# A nanobody against an archaeal RelE/ParE family toxin

The target is an archaeal toxin of the RelE/ParE family, part of a type II toxin-antitoxin system. The site spans a strand and the neighbouring helices, where hydrophobic side chains lie among charged and polar ones.

Target sequence: MCSSRRGKRTDSSKMNYKVIWKPKPLKFLNKLQKNVALRILEKIDKLKEEPFRYLEYYRGADVYKLRIGNFRLLVDVNFETQTLIIEVFDKRGRIYK

Starting nanobody (VHH): QVQLQESGGGLVQAGGSLRLSCAASGRTANVIAMGWFRQAPGKEREFVAAIIWGGSLTKYVDSVKGRFTISRDNSKNTVYLEMNSLKPEDTAVYYCGALQSVRWTSITPSDVDYWGQGTQVTVSS

A model of the two together, with the target as the first chain:
Amino acid sequence: MCSSRRGKRTDSSKMNYKVIWKPKPLKFLNKLQKNVALRILEKIDKLKEEPFRYLEYYRGADVYKLRIGNFRLLVDVNFETQTLIIEVFDKRGRIYK
Amino acid sequence: QVQLQESGGGLVQAGGSLRLSCAASGRTANVIAMGWFRQAPGKEREFVAAIIWGGSLTKYVDSVKGRFTISRDNSKNTVYLEMNSLKPEDTAVYYCGALQSVRWTSITPSDVDYWGQGTQVTVSS
């Protein structure tokens, strides 16, 4: 949870995480139909502001997961640099095999 | 780490066309998008067009839709801006930008990690 200690009180402070795409996930994005790719990018825009609203921690691999429709992303989080790294992007059922 | 070199600017009559090129070199592995931005005299730099690195998804500012086309070479190191039906209002220095992270729904100059040096486009009436 990110909070503001100043200013407006109608909502929580938005975070400003940077999202970095590894080459393979980006290649996968580029193979999708344009409307699907746009939907993915719109979710990533929201993820940058509220990353932990959408990320699910996967304790066994010490990594976060993000679901968007029939897709899953595996995301590494660097808290010091406020950076999310998309390591894997694939359809459900491919990430572990 | 990324070097960008724009070319193709010049003087053109209103209604004319120009094609800008941007060659990228260096460490492009983490680039998600390339974009064109412009700065008219006395104004802030503004977004013009963007294309996803290695892909075909594009976005344009409303004022250039239908007139400008951003594209990339299949070799993936060069992006182009084809500018048709040019107006005096398009007069500006045009900059190429490389983005390592982007808010795709609201692209602004603050998203740019690496800038080119710019190329002048002047549209005479």

Residues are numbered sequentially along each chain, without an antibody numbering scheme. All structures and outcomes here are computed, and none has been tested by experiment. Each round makes one mutation in the baseline, the best design so far, which at first is the starting nanobody.

## Round 1: Val102Ser

The binder's Val102, in CDR3, only grazes the target's Asp45 and Lys48. Serine in its place gives a much worse predicted binder. No reliable pose emerges, and the valine's light contacts do not explain so large a loss.

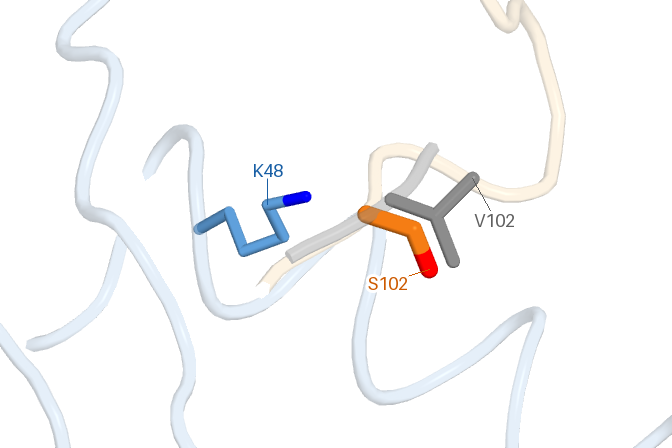
Val102Ser near the target's Lys48, with the old side chain in gray, the new one in orange and target residues in blue. The close-ups each come from a single predicted structure, whose polar contacts are dashed; the text follows the consensus of the predictions, so the two can differ.

## Round 2: Ile32Leu

Ile32, in CDR1, rests against the target's Trp21. For predicted binding, changing it to leucine is harmful. Leucine still meets Trp21, but the binder's Leu57 loses its packing against the target's Lys34. The two isomers are similarly hydrophobic, so shape probably matters here.

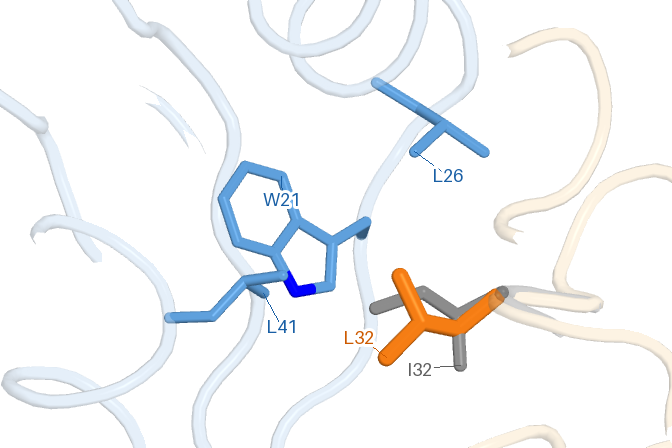
Ile32Leu with the target's Trp21, Leu26 and Leu41.

## Round 3: Ile52Lys

Ile52, in CDR2, lightly touches the target's Leu26, Asn30 and Leu41. The modelled interface after Ile52Lys is plausibly far less stable. The complex has no dependable arrangement, perhaps because a charge beside these leucines would shed water without gaining a partner.

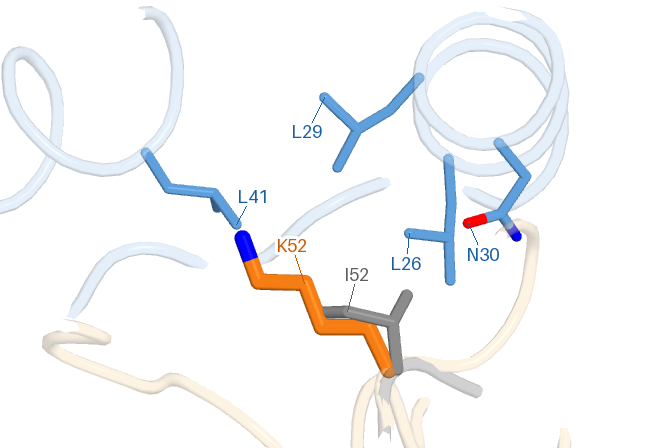
Ile52Lys laid onto the baseline pose, with the target's Leu26, Leu29, Asn30 and Leu41.

## Round 4: Ser101Asn

Ser101, in CDR3, lies against the target's Lys18 and hydrogen-bonds to Lys48 and the Val19 backbone. Asparagine here makes a much worse predicted binder.

It keeps those contacts, while the binder's Ile32 reaches Leu26 and its Val102 backbone bonds to Lys48. However, the binder's Trp53 leaves Leu26, and its Asp113 loses a salt bridge to Lys18. The larger side chain may force the surrounding loops to shift.

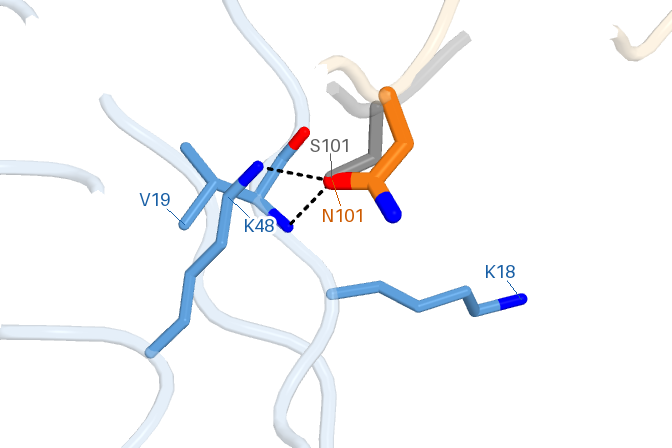
Ser101Asn with the target's Lys18, Val19 and Lys48.

## Round 5: Thr105Arg

Thr105, in CDR3, sits against the target's Glu42 and hydrogen-bonds to Asp45 through both backbone and side chain. For predicted binding, arginine here is very harmful, and its placement on the target is uncertain. Although a positive charge might seem to suit these acids, a long side chain probably cannot reproduce threonine's close hydrogen bonding.

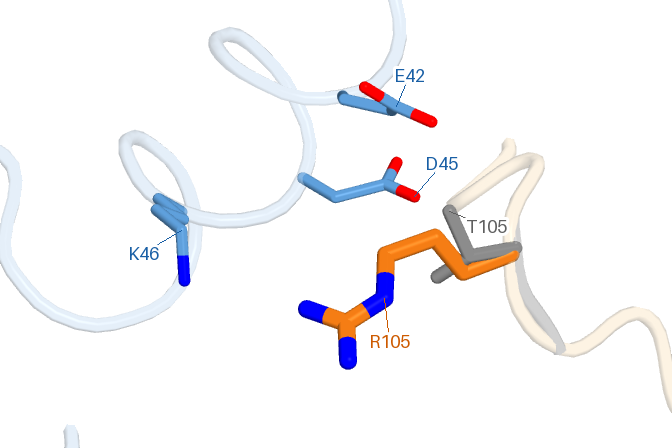
Thr105Arg laid onto the baseline pose, with the target's Glu42, Asp45 and Lys46.

## Round 6: Gly54Tyr

The backbone of Gly54, in CDR2, hydrogen-bonds to the target's Asn30. After Gly54Tyr, the modelled interface is plausibly much less stable, with no trustworthy pose. Glycine allows a close approach and unusual backbone angles, and tyrosine may deny the loop either.

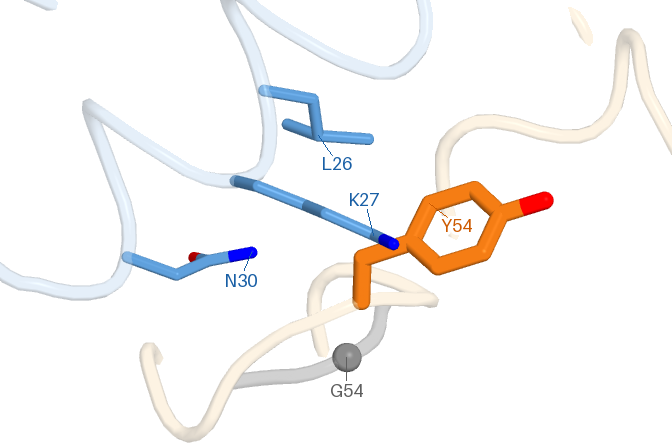
Gly54Tyr with the target's Leu26, Lys27 and Asn30.

## Round 7: Leu57Val

Leu57, in CDR2, leans on the target's Lys34. Shortening it to valine gives a far worse predicted binder. Valine only brushes Lys34, Ala37 and Leu41, which suggests that leucine's reach is needed to pack against this helix.

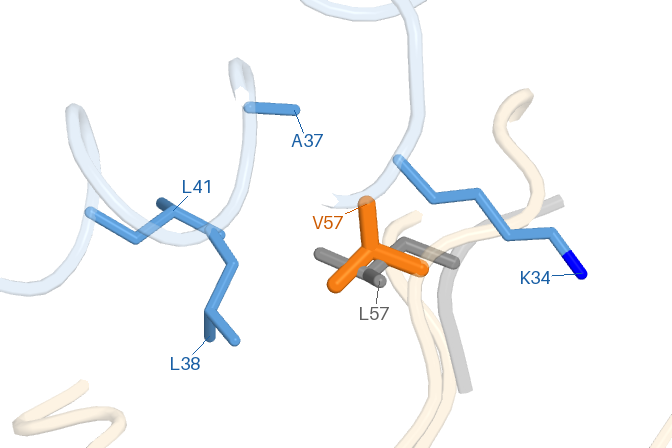
Leu57Val with the target's Lys34, Ala37, Leu38 and Leu41.

## Round 8: Val102Arg

The binder's Val102, in faint contact with the target's Asp45 and Lys48, now becomes arginine. For predicted binding, this is very harmful. No convincing complex forms in the model; arginine may be too long for the space, and its charge would lie near Lys48.

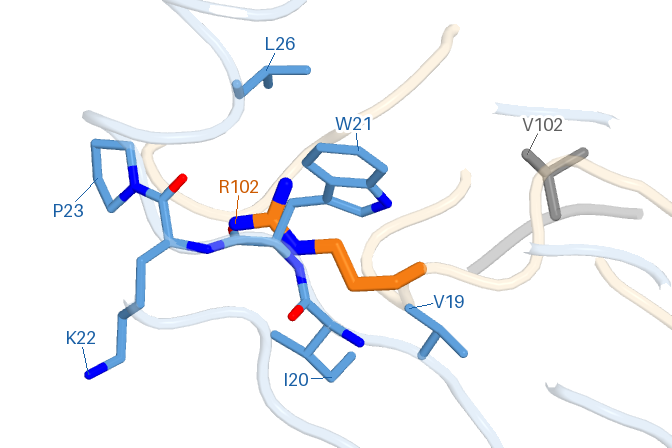
Val102Arg laid onto the baseline pose, with the target's Val19, Ile20, Trp21, Lys22, Pro23 and Leu26.

## Round 9: Gly55Asp

Gly55, in CDR2, just reaches the target's Asn30. The modelled interface after Gly55Asp is plausibly far less stable. With no settled pose to inspect, one can only infer that a side chain crowds the target or strains the loop.

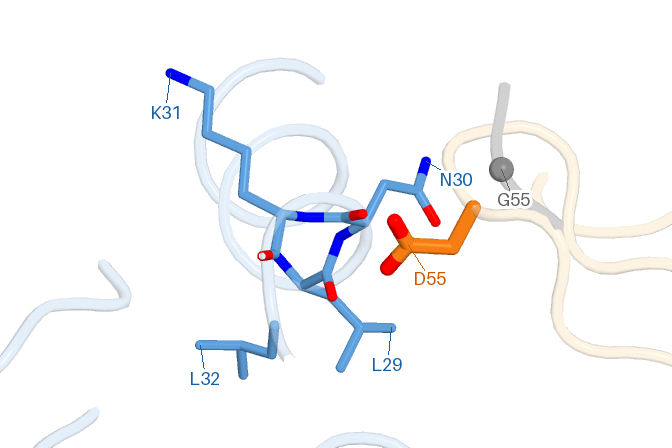
Gly55Asp laid onto the baseline pose, with the target's Leu29, Asn30, Lys31 and Leu32.

## Round 10: Arg103Asn

Arg103, in CDR3, lies against the target's Asp45. Asparagine there yields a much worse predicted binder. It still meets Asp45, and the binder's Val102 backbone gains a bond to Lys48, but its Trp53 comes away from Leu26. These changes do not clearly account for the size of the loss.

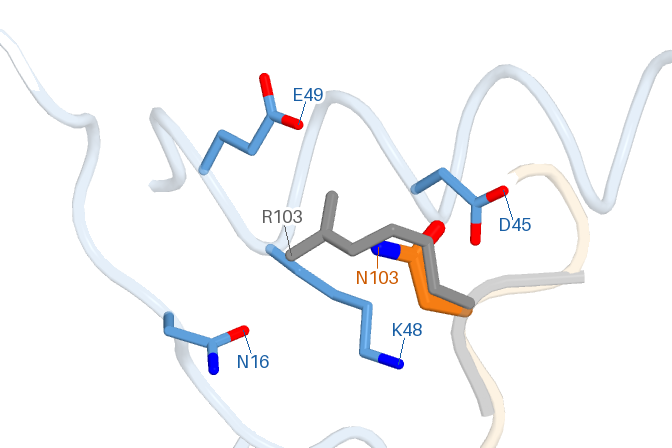
Arg103Asn with the target's Asn16, Asp45, Lys48 and Glu49.

## Round 11: Ser101Phe

The binder's Ser101, which contacts the target's Lys18, Val19 and Lys48, is replaced by phenylalanine. For predicted binding, the mutation is severely harmful and leaves the pose unresolved. The ring has no hydroxyl to offer, and since the polar asparagine also fared badly, space is probably limiting too.

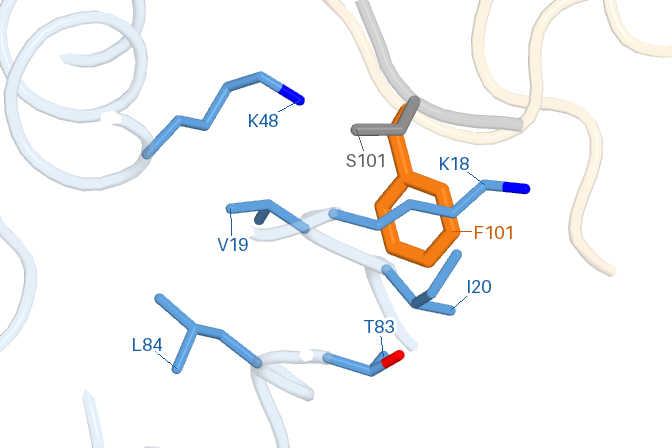
Ser101Phe laid onto the baseline pose, with the target's Lys18, Val19, Ile20, Lys48, Thr83 and Leu84.

## Round 12: Gly54Arg

Arginine replaces the binder's Gly54, whose backbone bonds to the target's Asn30. The modelled interface is plausibly much less stable, and no reliable pose is found. Aromatic and charged side chains have now had the same effect, pointing to bulk or backbone geometry as the cause.

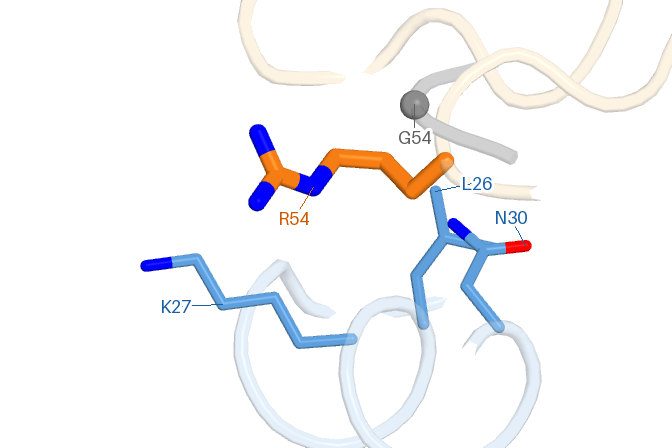
Gly54Arg laid onto the baseline pose, with the target's Leu26, Lys27 and Asn30.

## Round 13: Ile32Phe

The binder's Ile32, packed against the target's Trp21, becomes phenylalanine. The result is a better predicted binder. The ring keeps Trp21 and also packs against Leu26 and Leu41, apparently filling a hydrophobic patch that neither isoleucine nor leucine spans. Ile32Phe enters the baseline.

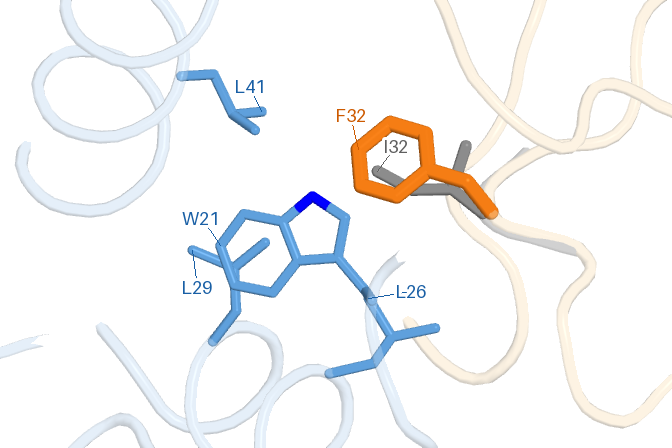
Ile32Phe with the target's Trp21, Leu26, Leu29 and Leu41.

## Round 14: Val102Ser

With Phe32 in place, the binder's Val102, still barely in contact with the target's Asp45 and Lys48, again becomes serine. For predicted binding, this is beneficial.

Ser102 packs against the target's Val19 and pairs with it backbone to backbone. It also hydrogen-bonds to Trp21 and, through its backbone, to Lys48. The binder's Arg103 gives up its packing on Asp45 and a salt bridge to Glu49, ending up near the like-charged Lys48.

This mutation was strongly unfavorable in round 1, and the backgrounds differ only at position 32. Phe32 may steady the complex enough for a small polar residue to settle against the strand. The baseline now carries Ile32Phe/Val102Ser.

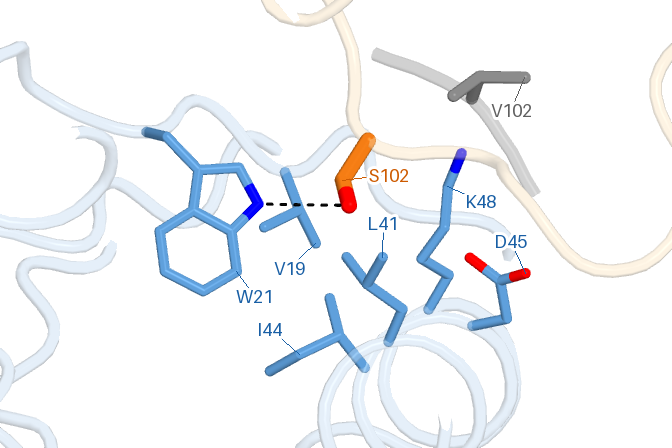
Val102Ser with the target's Val19, Trp21, Leu41, Ile44, Asp45 and Lys48.

## Round 15: Ser106Arg

Ser106, in CDR3, has no lasting contact with the target. The modelled interface after Ser106Arg is plausibly as stable as before. Arginine finds no steady partner either and probably faces solvent, so the baseline keeps serine.

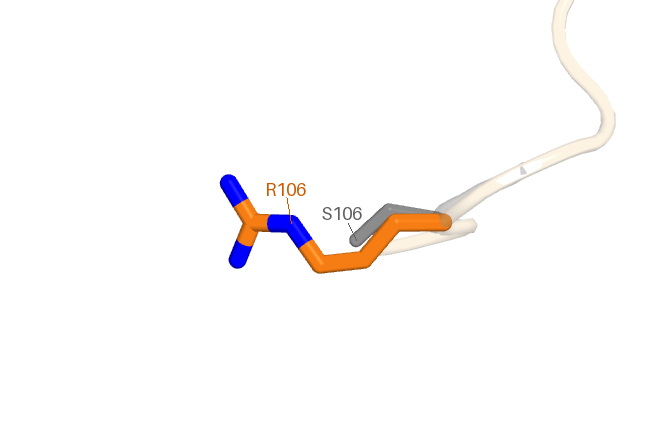
Ser106Arg, with no target residue close enough to be drawn.

## Round 16: Ile52Val

The binder's Ile52, skimming the target's Leu26, Asn30 and Leu41, is trimmed to valine, with essentially no change in predicted binding. Valine makes the same light contacts. Set beside the earlier lysine, this suggests that a compact hydrophobic residue matters more than its exact size. Ile52 stays.

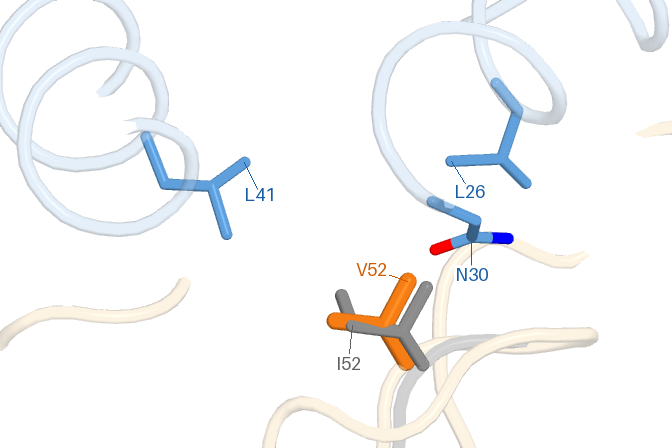
Ile52Val with the target's Leu26, Asn30 and Leu41.

## Round 17: Gly55Arg

The binder's Gly55, at the fringe of the target's Asn30, becomes arginine. For predicted binding, this is very harmful, and the nanobody has no well-defined placement. Both charges have now fared badly here, so the loop probably needs glycine's small size or flexibility.

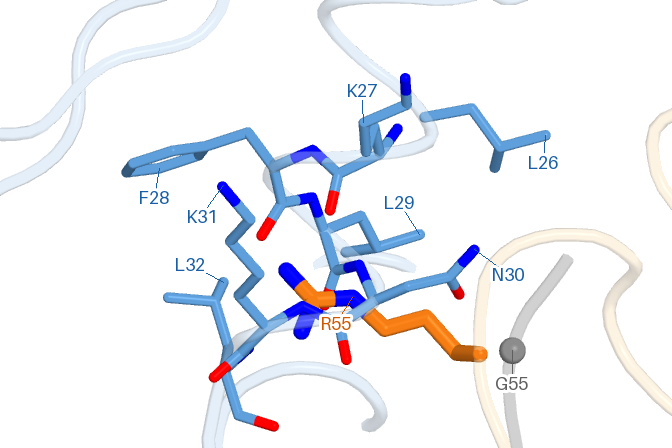
Gly55Arg laid onto the baseline pose, with the target's stretch from Leu26 to Leu32, including Asn30.

## Round 18: Arg103Ser

The binder's Arg103 now rests against the target's Lys48, despite their like charges. After Arg103Ser, the modelled interface is plausibly about as stable as before. Serine only brushes Asp45 and Lys48, and the binder's Ser101 loses its bond to Lys48, which may offset any relief of repulsion. Unlike the asparagine of round 10, it replaces an arginine that has already left Asp45. The baseline keeps Arg103.

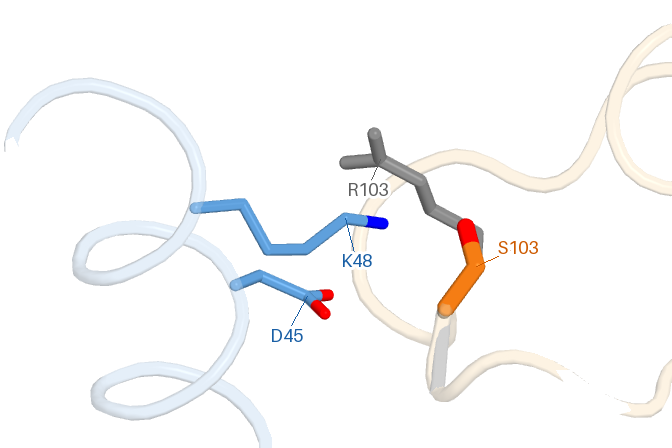
Arg103Ser with the target's Asp45 and Lys48.

## The resulting design

The best design is Ile32Phe/Val102Ser. It is predicted to bind better than the starting nanobody, and its interface is modelled with confidence.

Final sequence: QVQLQESGGGLVQAGGSLRLSCAASGRTANVFAMGWFRQAPGKEREFVAAIIWGGSLTKYVDSVKGRFTISRDNSKNTVYLEMNSLKPEDTAVYYCGALQSSRWTSITPSDVDYWGQGTQVTVSS

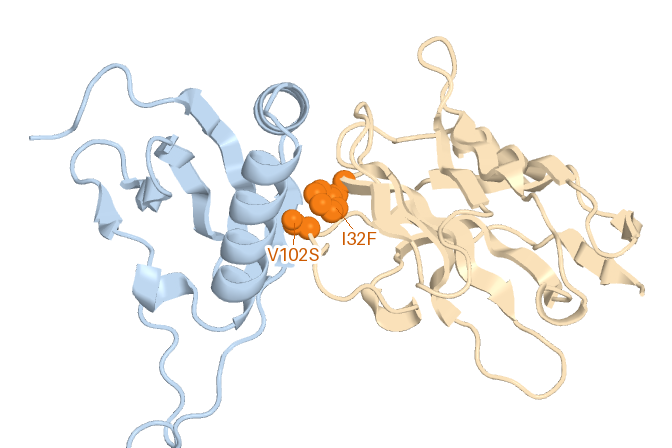
The final complex, with the target in pale blue, the binder in pale orange and the side chains that differ from the start as orange spheres.

## What this target wants from a binder

The predictions favor an aromatic ring at binder position 32, spanning the target's Trp21, Leu26 and Leu41. They also favor a compact hydrophobic residue at 52 and leucine's reach at 57, against the target's Lys34 and Leu38. The binder's Asn30 on the target's Ile20, Trp104 on Leu41 and the Trp53 backbone bond to the target's Asn30 also contribute, though these residues were never varied.

In CDR3, the predictions favor small hydroxyl side chains: Ser101 by the target's Val19 and Lys48, Thr105 by Asp45, and, when Phe32 is present, Ser102 by Val19 and Trp21. In that improved background, position 103 tolerates serine and 106 tolerates arginine, with no predicted gain.

They disfavor replacing the binder's glycines at 54 and 55, placing a positive charge at 52, shortening 57, or putting larger side chains at 101, 102 and 105. Because Val102Ser changes sign with its background, a mutation rejected once may deserve another test after the interface has changed.